Designing a minibinder against a DUF2378 family protein

How can a small helical protein hold a surface that is partly greasy and partly polar? This site, on a DUF2378 family protein from Calditrichota, mixes aliphatic and aromatic side chains with arginines, a histidine and a serine-bearing loop. A binder must cover the hydrocarbon without burying polar groups that lack partners.

The target sequence: MSGIRGIVLLTRFDFIEDHYGHDRLKKFIAELARDEHKDVLGQPIVISKEYSEALLKAIDERILSTFFDGQVQKFKELGEWNARQVVPRYFQVYMDEKNPGGFLSQLARLRGHLIGLGEMHVTAFTPNEYGIRISYGQPYSEPVKLNELGFLEEGCRLCAARNLTTQEVESTDITVEYILRWE

The starting binder, 69 residues long: MESEPRKPFEELKKKLEKLPGEEALDVFFKAADKFFDEFDDDEDKEDFQEVEKEFQKLFLEVLARVIRE

Computed backbone of the complex, before any changes:
Amino acid sequence: MSGIRGIVLLTRFDFIEDHYGHDRLKKFIAELARDEHKDVLGQPIVISKEYSEALLKAIDERILSTFFDGQVQKFKELGEWNARQVVPRYFQVYMDEKNPGGFLSQLARLRGHLIGLGEMHVTAFTPNEYGIRISYGQPYSEPVKLNELGFLEEGCRLCAARNLTTQEVESTDITVEYILRWE
Amino acid sequence: MESEPRKPFEELKKKLEKLPGEEALDVFFKAADKFFDEFDDDEDKEDFQEVEKEFQKLFLEVLARVIRE
Repeated sequence: MSGIRGIVLLTRFDFIEDHYGHDRLKKFIAELARDEHKDVLGQPIVISKEYSEALLKAIDERILSTFFDGQVQKFKELGEWNARQVVPRYFQVYMDEKNPGGFLSQLARLRGHLIGLGEMHVTAFTPNEYGIRISYGQPYSEPVKLNELGFLEEGCRLCAARNLTTQEVESTDITVEYILRWE
Repeated sequence: MESEPRKPFEELKKKLEKLPGEEALDVFFKAADKFFDEFDDDEDKEDFQEVEKEFQKLFLEVLARVIRE
């Protein structure tokens, strides 16, 4: 898979709808379809269909200008919100087990099925200290980086990672590395 | 007499019941890609739209199996 499954795009739309309303989401999609990606956005996004990274970047850039006032850090809040919707529904076993490490490992596996661009590698240093390396393979957008970080952190917290801290060990234009620690 | 999207969907559903979660997800994606390629001209037909909704529900069910297994 070289693209991004529609579920990833739809979680962006779900955020817009929840925070700004259905009418604002409809306007957002219509305006984006008129200006860019007309052939794809003229049809409903299908949850399991493969879409381009360029479409995701276009959606994120328009979210940034339309709803976030240029405040890129709000993509981290978007990722946290997504985790609060997704993790209780699909990762319940890791919440029940209070197992942030298991969540991280399974998330990396799931990411490989949903996002064909790049890879996420999860390394357990201790039961409470995990390394995360995301190798995008090409220059990544700050919205994507922050959204994924927000999802990772909030997912861990939902799985009982108390007093979570995150250290960004290295960041290049194609790779980011974190160390997550909790009690 | 045209395309009948229900039959390949029901066959897929039965096949997925017999597979481990991660294998089921791989099989699901291949079948979904083929389904949308084969019925692309039928997008506005009611039968296609109904089966499409069931594909989405099946996708979420298979994802849940992958995550739990």

Structures and outcomes alike are computed, not measured, with each effect inferred by comparing predicted interfaces. Every round changes the incumbent, the best binder so far, which initially meets the target through its second and third helices.

Round 1 makes Leu25→Glu/Ala64→Lys. Leu25, in helix 2, rests against the target's His113, and Ala64, in helix 3, against its Tyr90. Predicted binding goes down, and the starting design remains the incumbent. The variant cannot be placed reliably, so its contacts are unknown. Charges at two nonpolar contacts may be costly to bury, though either change could be responsible.

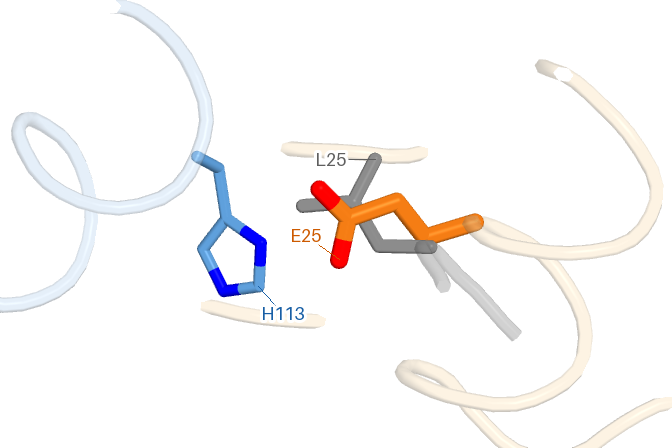
Leu25→Glu beside His113, with the old side chain in gray, the new one in orange and target residues in blue. Only one of the repeated predictions is pictured each time, with dashes for its possible hydrogen bonds; a bond that most other predictions lack is treated as absent in the text.

Round 2 tries Phe29→Tyr/Glu52→Gln. Phe29, in helix 2, meets the target's Arg5, Ser48 and His113, while Glu52, in helix 3, grazes its Val46. With these changes, predicted binding stays about level, and the incumbent stands. The binder shifts: Tyr29 keeps Arg5 and Ser48 but leaves His113, and Gln52 brushes the target's Ile45. New nonpolar contacts along helix 3 may offset losses that include the salt bridge from binder Glu22 to target Arg109.

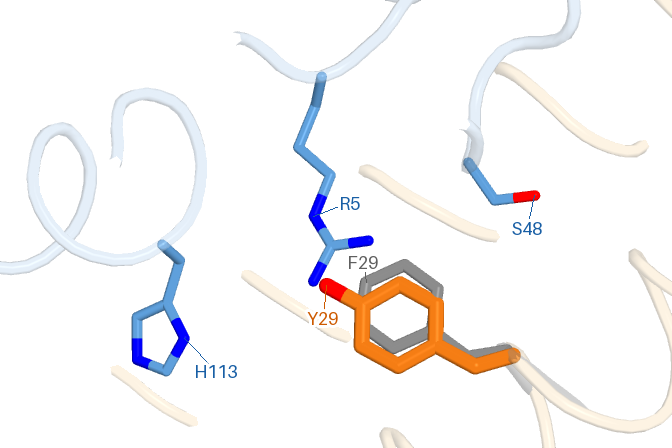
Phe29→Tyr near target Arg5, Ser48 and His113, with the old binder laid onto the new pose.

Round 3 makes Phe36→His/Val62→Leu. Phe36, in helix 2, lies against Val46 in the target's loop, and Val62, in helix 3, has no lasting target contact. The modeled complex suggests tighter binding, and this variant becomes the incumbent. His36 only skims Val46 and Ser48, and Leu62 stays clear of the target, but binder Phe59 now reaches target Leu114. A subtle reseating may help, although neither new side chain's contacts explain the gain.

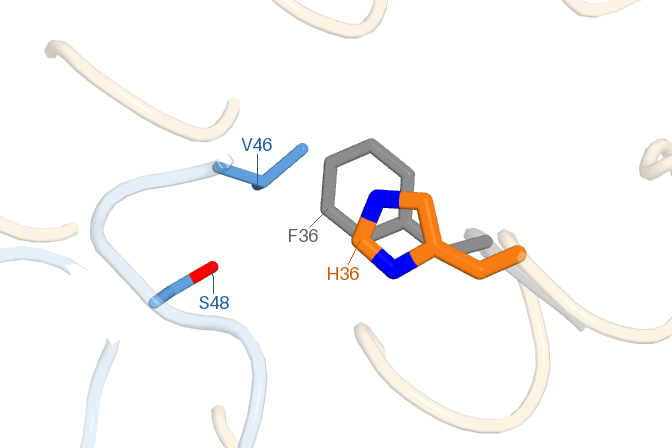
Phe36→His beside target Val46 and Ser48.

Round 4 tests Asp26→Tyr/Phe28→Asp, both in helix 2. Asp26 lightly touches the target's His113, and Phe28 leans on its Ser48. The pair yields a binder predicted to grip far less firmly, and it is set aside. No dependable arrangement emerges. Replacing a phenyl ring with a carboxylate could disturb the interface or the binder's own fold, and the bulky tyrosine could also interfere.

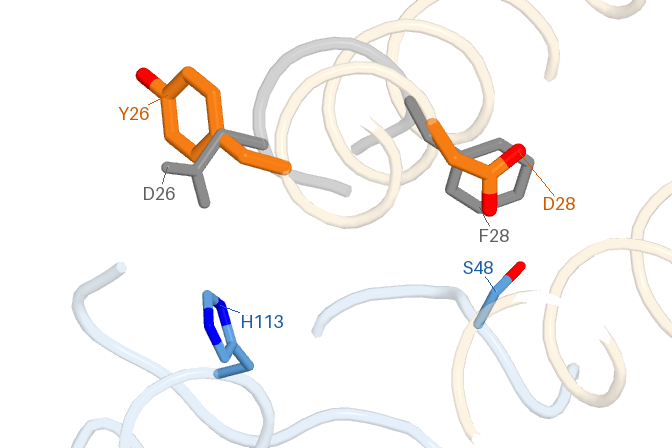
Phe28→Asp and Asp26→Tyr, with target Ser48 and His113.

Round 5 makes His36→Phe/Ile67→Leu. His36 skims the target's loop. Ile67, at the end of helix 3, sits against the target's Tyr90, Phe91 and Leu110, and its backbone hydrogen-bonds to Gln106. The combination is a predicted loss for binding and is dropped. The binder's placement is uncertain, so contacts cannot distinguish the cost of restoring phenylalanine from that of moving a side-chain branch.

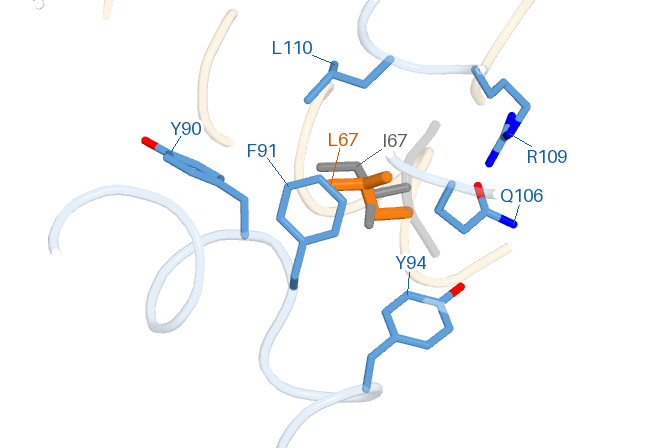
Ile67→Leu among target residues including Tyr90, Phe91, Gln106 and Leu110.

Round 6 tries Glu52→Ala/Gln56→Asp in helix 3, where Glu52 now lies against the target's Val46 and Gln56 against its Ile47. Carrying both, the binder is expected to attach more firmly, and it becomes the incumbent. Ala52 withdraws from the target, Asp56 keeps Ile47, and binder His36 settles onto Val46. Binder Glu22 also gains a hydrogen bond to target His113. Shorter side chains may let the loop fit more closely, but neither change can be credited alone.

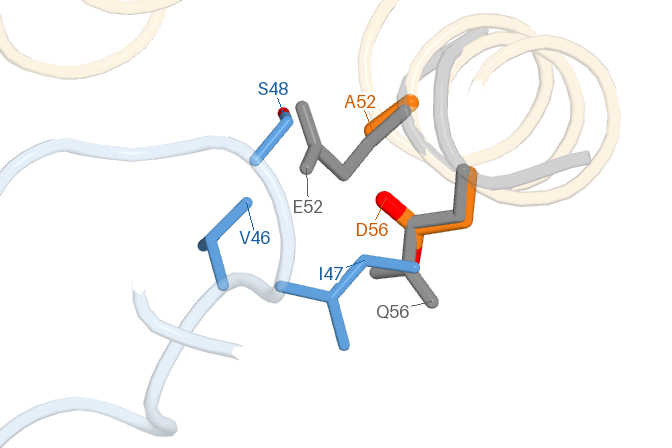
Gln56→Asp and Glu52→Ala beside target Val46, Ile47 and Ser48.

Round 7 makes Asp26→Ser/His36→Tyr/Val66→Met. Asp26 hydrogen-bonds to the target's His113, His36 rests on its Val46, and Val66, in helix 3, grazes its Gln106 and Arg109. Predicted binding stays roughly where it was, so the incumbent is retained. Tyr36 adds contact with target Lys49 and a hydrogen bond to Ser48, while Met66 reaches Leu110 and His113. Ser26, however, gives up the hydrogen bond, and binder Ile67 loses Leu110. The gains and losses plausibly cancel.

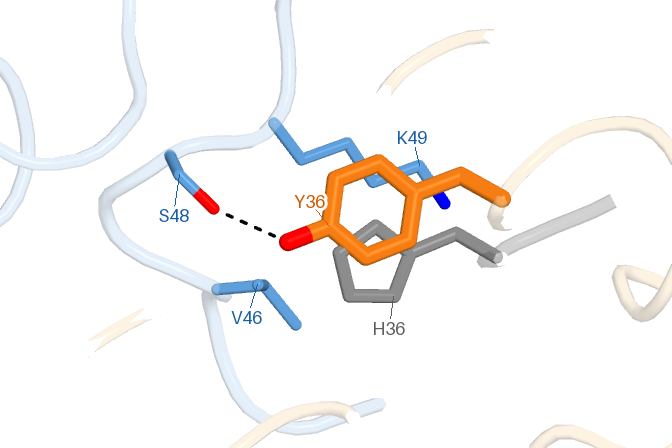
His36→Tyr with target Val46, Ser48 and Lys49.

Round 8 tests Phe29→Leu/Phe59→Leu/Ile67→Val. Phe29 contacts the target's Arg5 and His113, and Phe59, in helix 3, spans its Ile7, Ile47, Ser48 and Leu114. Ile67 still meets Tyr90, Phe91, Leu110 and Gln106. With all three changes, predicted binding falls sharply, and none is kept. Leu29 retains its neighbors, but Leu59 loses Ile7 and Leu114, and Val67 loses Leu110 and Gln106. Removing two aromatic rings may leave the center of the interface underfilled, though the valine's share is unknown.

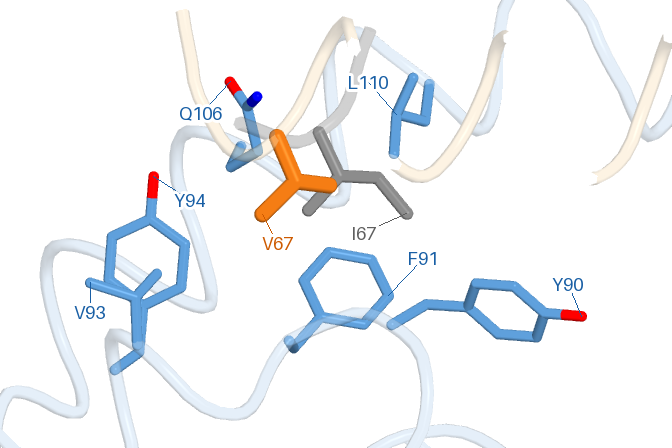
Ile67→Val among target residues including Tyr90, Phe91, Gln106 and Leu110.

Round 9 makes Asp26→Ala/Phe29→Asp, replacing the hydrogen-bond partner of the target's His113 and the ring between its Arg5 and His113. The modeled complex suggests much looser binding, and the incumbent stays. Asp29 forms a salt bridge with Arg5 but leaves His113, which Ala26 merely brushes. Binder Phe59 also loses target Ile7. An ion pair, which must compete with water, seems a poor exchange for the ring and hydrogen bond together.

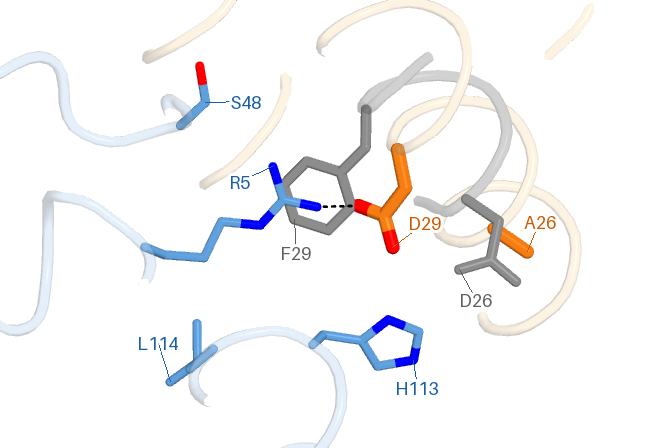
Phe29→Asp and Asp26→Ala near target Arg5, Ser48, His113 and Leu114.

Round 10 tries Leu63→Lys/Ile67→Val. Leu63, in helix 3, lightly touches the target's Ile7, Leu110 and Leu114, one turn from Ile67 and its contacts around Tyr90. The resulting binder is predicted to grip far less firmly and is discarded. It finds no reliable position. Lysine's charge would be poorly accommodated among those hydrocarbon side chains, but the valine, also present in round 8, may contribute.

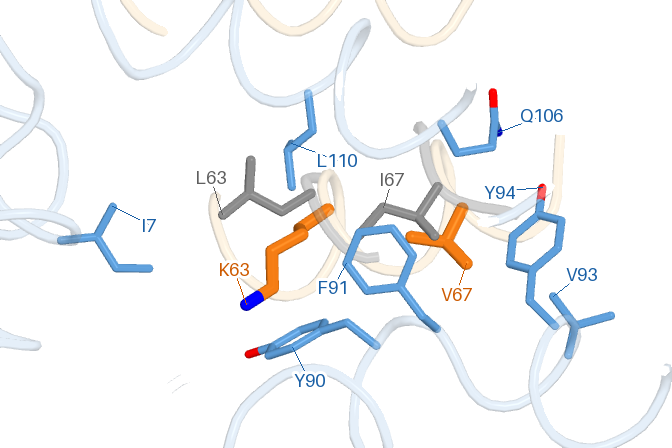
Ile67→Val and Leu63→Lys near target Ile7, Tyr90, Phe91 and Leu110, with the variant laid onto the earlier design's pose.

Round 11 makes Leu60→Trp/Glu69→Val. Leu60, in helix 3, contacts the target's Ile47, while Glu69, at the binder's tail, skims its Gln106 and Arg109. The pair is a computed loss for binding and is not carried forward. Trp60 reaches Ile7 and Tyr90 as well as Ile47, but Val69 has no lasting contact, and binder Glu22 loses its hold on His113 and its packing against Arg109. The large indole may gain local contact at the expense of fit elsewhere.

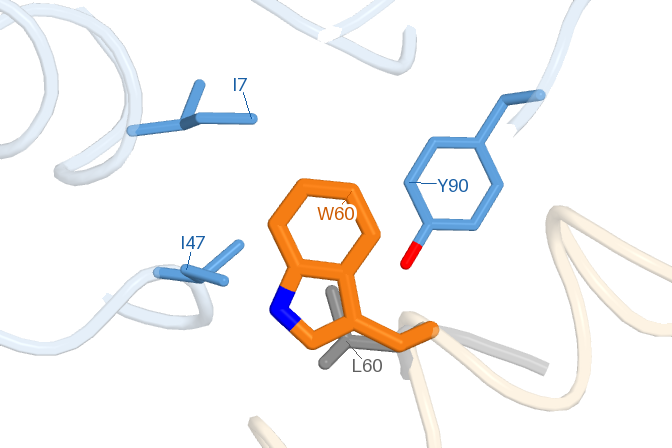
Leu60→Trp with target Ile7, Ile47 and Tyr90.

Round 12 tests Ile67→Thr/Glu69→Arg, altering the residue against the target's Tyr90, Phe91 and Leu110 and the tail beside its Gln106 and Arg109. So changed, the binder is expected to attach less firmly, and the incumbent holds. Thr67 keeps both aromatic neighbors and hydrogen-bonds to the backbone of Tyr90, but loses Leu110 and Gln106. Arg69 makes no persistent contact. A hydroxyl may suit this greasy patch poorly, or the new positive charge may be unwelcome near Arg109.

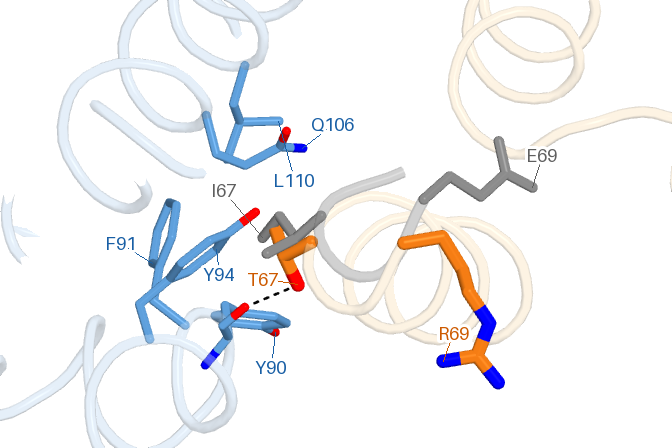
Ile67→Thr and Glu69→Arg near target Tyr90, Phe91, Gln106 and Leu110.

Round 13 makes Phe29→Met/Ala64→Asp. Phe29 lies between the target's Arg5 and His113, and Ala64 against its Tyr90. Predicted binding drops steeply, and both changes are left behind. Met29 keeps the same neighbors, Asp64 only brushes Tyr90, and binder Glu22 loses His113. A flexible chain may not replace a flat ring against arginine and histidine, and the carboxylate near Tyr90 may add a penalty.

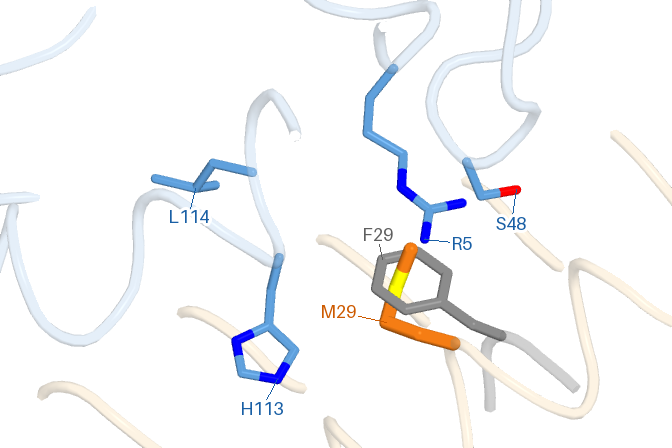
Phe29→Met with target Arg5, Ser48, His113 and Leu114.

Round 14 tries Leu16→Val/Glu22→His/Ile67→Ala. Leu16, in helix 1, lies away from the target. Glu22, in helix 2, forms a salt bridge with the target's Arg109 and a hydrogen bond with its His113, and Ile67 occupies the patch around Tyr90. With these changes, predicted binding goes up, giving a new incumbent. Val16 remains out of contact, and Ala67 keeps only Tyr90. His22 lies against Arg109 and hydrogen-bonds to Gln106 and His113, while binder Phe29 gains target Ser48 and Leu114. The imidazole may improve the fit, though its effect is not isolated. Evidently neither the salt bridge nor a large residue at 67 is essential.

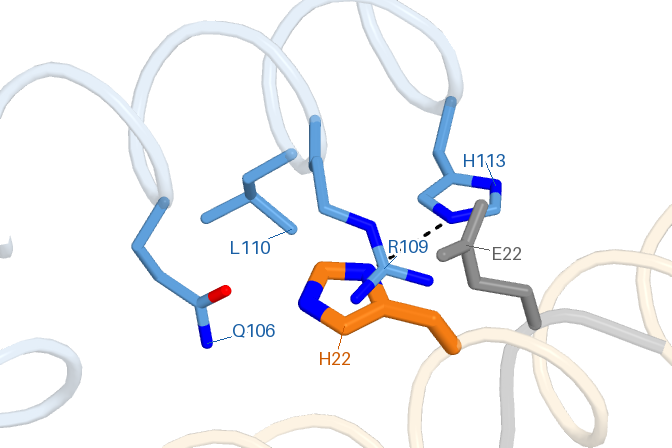
Glu22→His with target Gln106, Arg109, Leu110 and His113.

Round 15 makes Phe29→Asp/Ala64→Lys. Phe29 now contacts the target's Arg5, Ser48, His113 and Leu114, whereas Ala64 no longer has a steady partner. The modeled complex suggests looser binding, and the incumbent is kept. Asp29 forms a salt bridge with Arg5 and a hydrogen bond with His113 but abandons Ser48 and Leu114, and Lys64 reaches Tyr90. As in round 9, polar bonds may not repay the loss of the ring, although lysine at 64 also appeared in the setback of round 1.

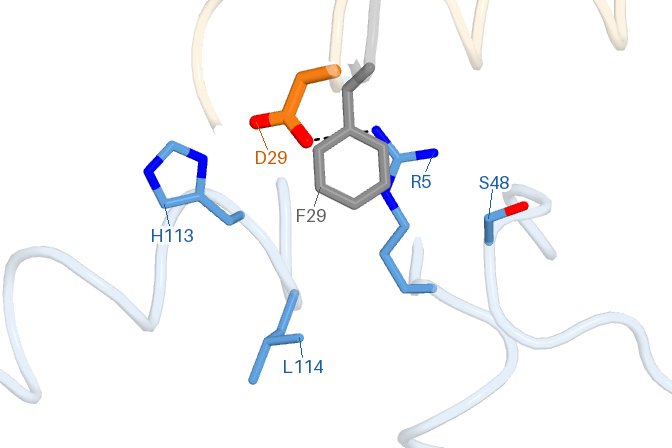
Phe29→Asp with target Arg5, Ser48, His113 and Leu114.

Round 16 tests His22→Tyr/Phe29→Trp. His22 lies against the target's Arg109 and hydrogen-bonds to its Gln106 and His113, while Phe29 spans Arg5, Ser48, His113 and Leu114. The pair yields a binder predicted to grip more firmly, and both changes are kept. Tyr22 retains the Gln106 hydrogen bond and lies against Arg109, Leu110 and His113. Trp29 trades Leu114 for Ile47 and hydrogen-bonds to the backbone of His113. Larger rings bearing polar groups plausibly suit this mixed surface, even though binder Asp33 loses its salt bridge to target Arg5.

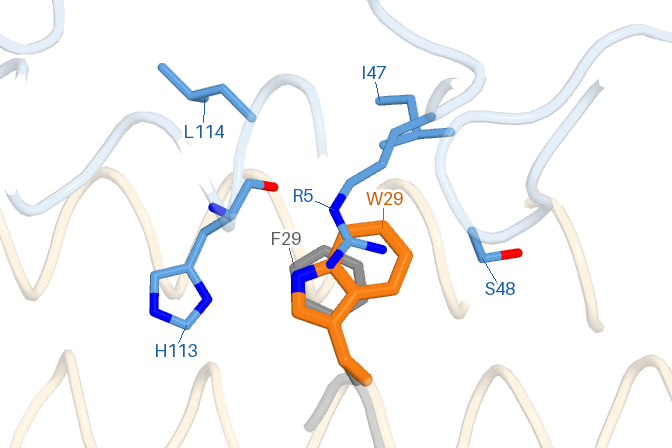
Phe29→Trp with target Arg5, Ile47, Ser48, His113 and Leu114.

This variant is the best overall, with a confidently modeled interface and far better predicted binding than the start. It carries Leu16→Val/Glu22→Tyr/Phe29→Trp/Phe36→His/Glu52→Ala/Gln56→Asp/Val62→Leu/Ile67→Ala.

Its sequence: MESEPRKPFEELKKKVEKLPGYEALDVFWKAADKFHDEFDDDEDKEDFQEVAKEFDKLFLELLARVARE

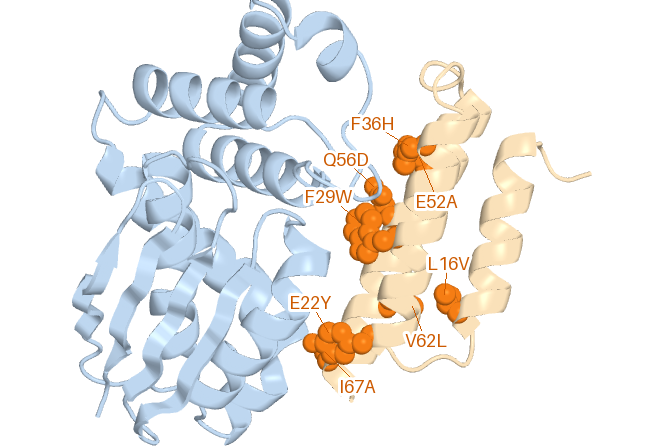
The whole final complex, with the target in pale blue, the binder in pale orange and side chains that differ from the start as orange spheres.

For this target, the predictions favor aromatic rings that can also hydrogen-bond at binder positions 22 and 29: tyrosine against the target's Gln106, Arg109 and His113, and tryptophan between its Arg5, Ile47 and His113. They favor keeping binder Leu25 and Phe28 nearby, and a nonpolar helix 3 face of Phe59, Leu60, Leu63 and Ala67 over the target's Ile47, Tyr90, Leu110 and Leu114. Along the target's loop, they favor a small residue at binder position 52 and polar partners at 36 and 56. In the best design, His36 hydrogen-bonds to target Ser48, and Asp56 to the backbone of Ile47 and Ser48.

The predictions disfavor nonaromatic residues at binder position 29, charges at 25, 28, 63 and 64, and possibly extra bulk at 60. Because changes always came in groups, each preference remains an inference, and a new contact or salt bridge alone is no assurance of better predicted binding.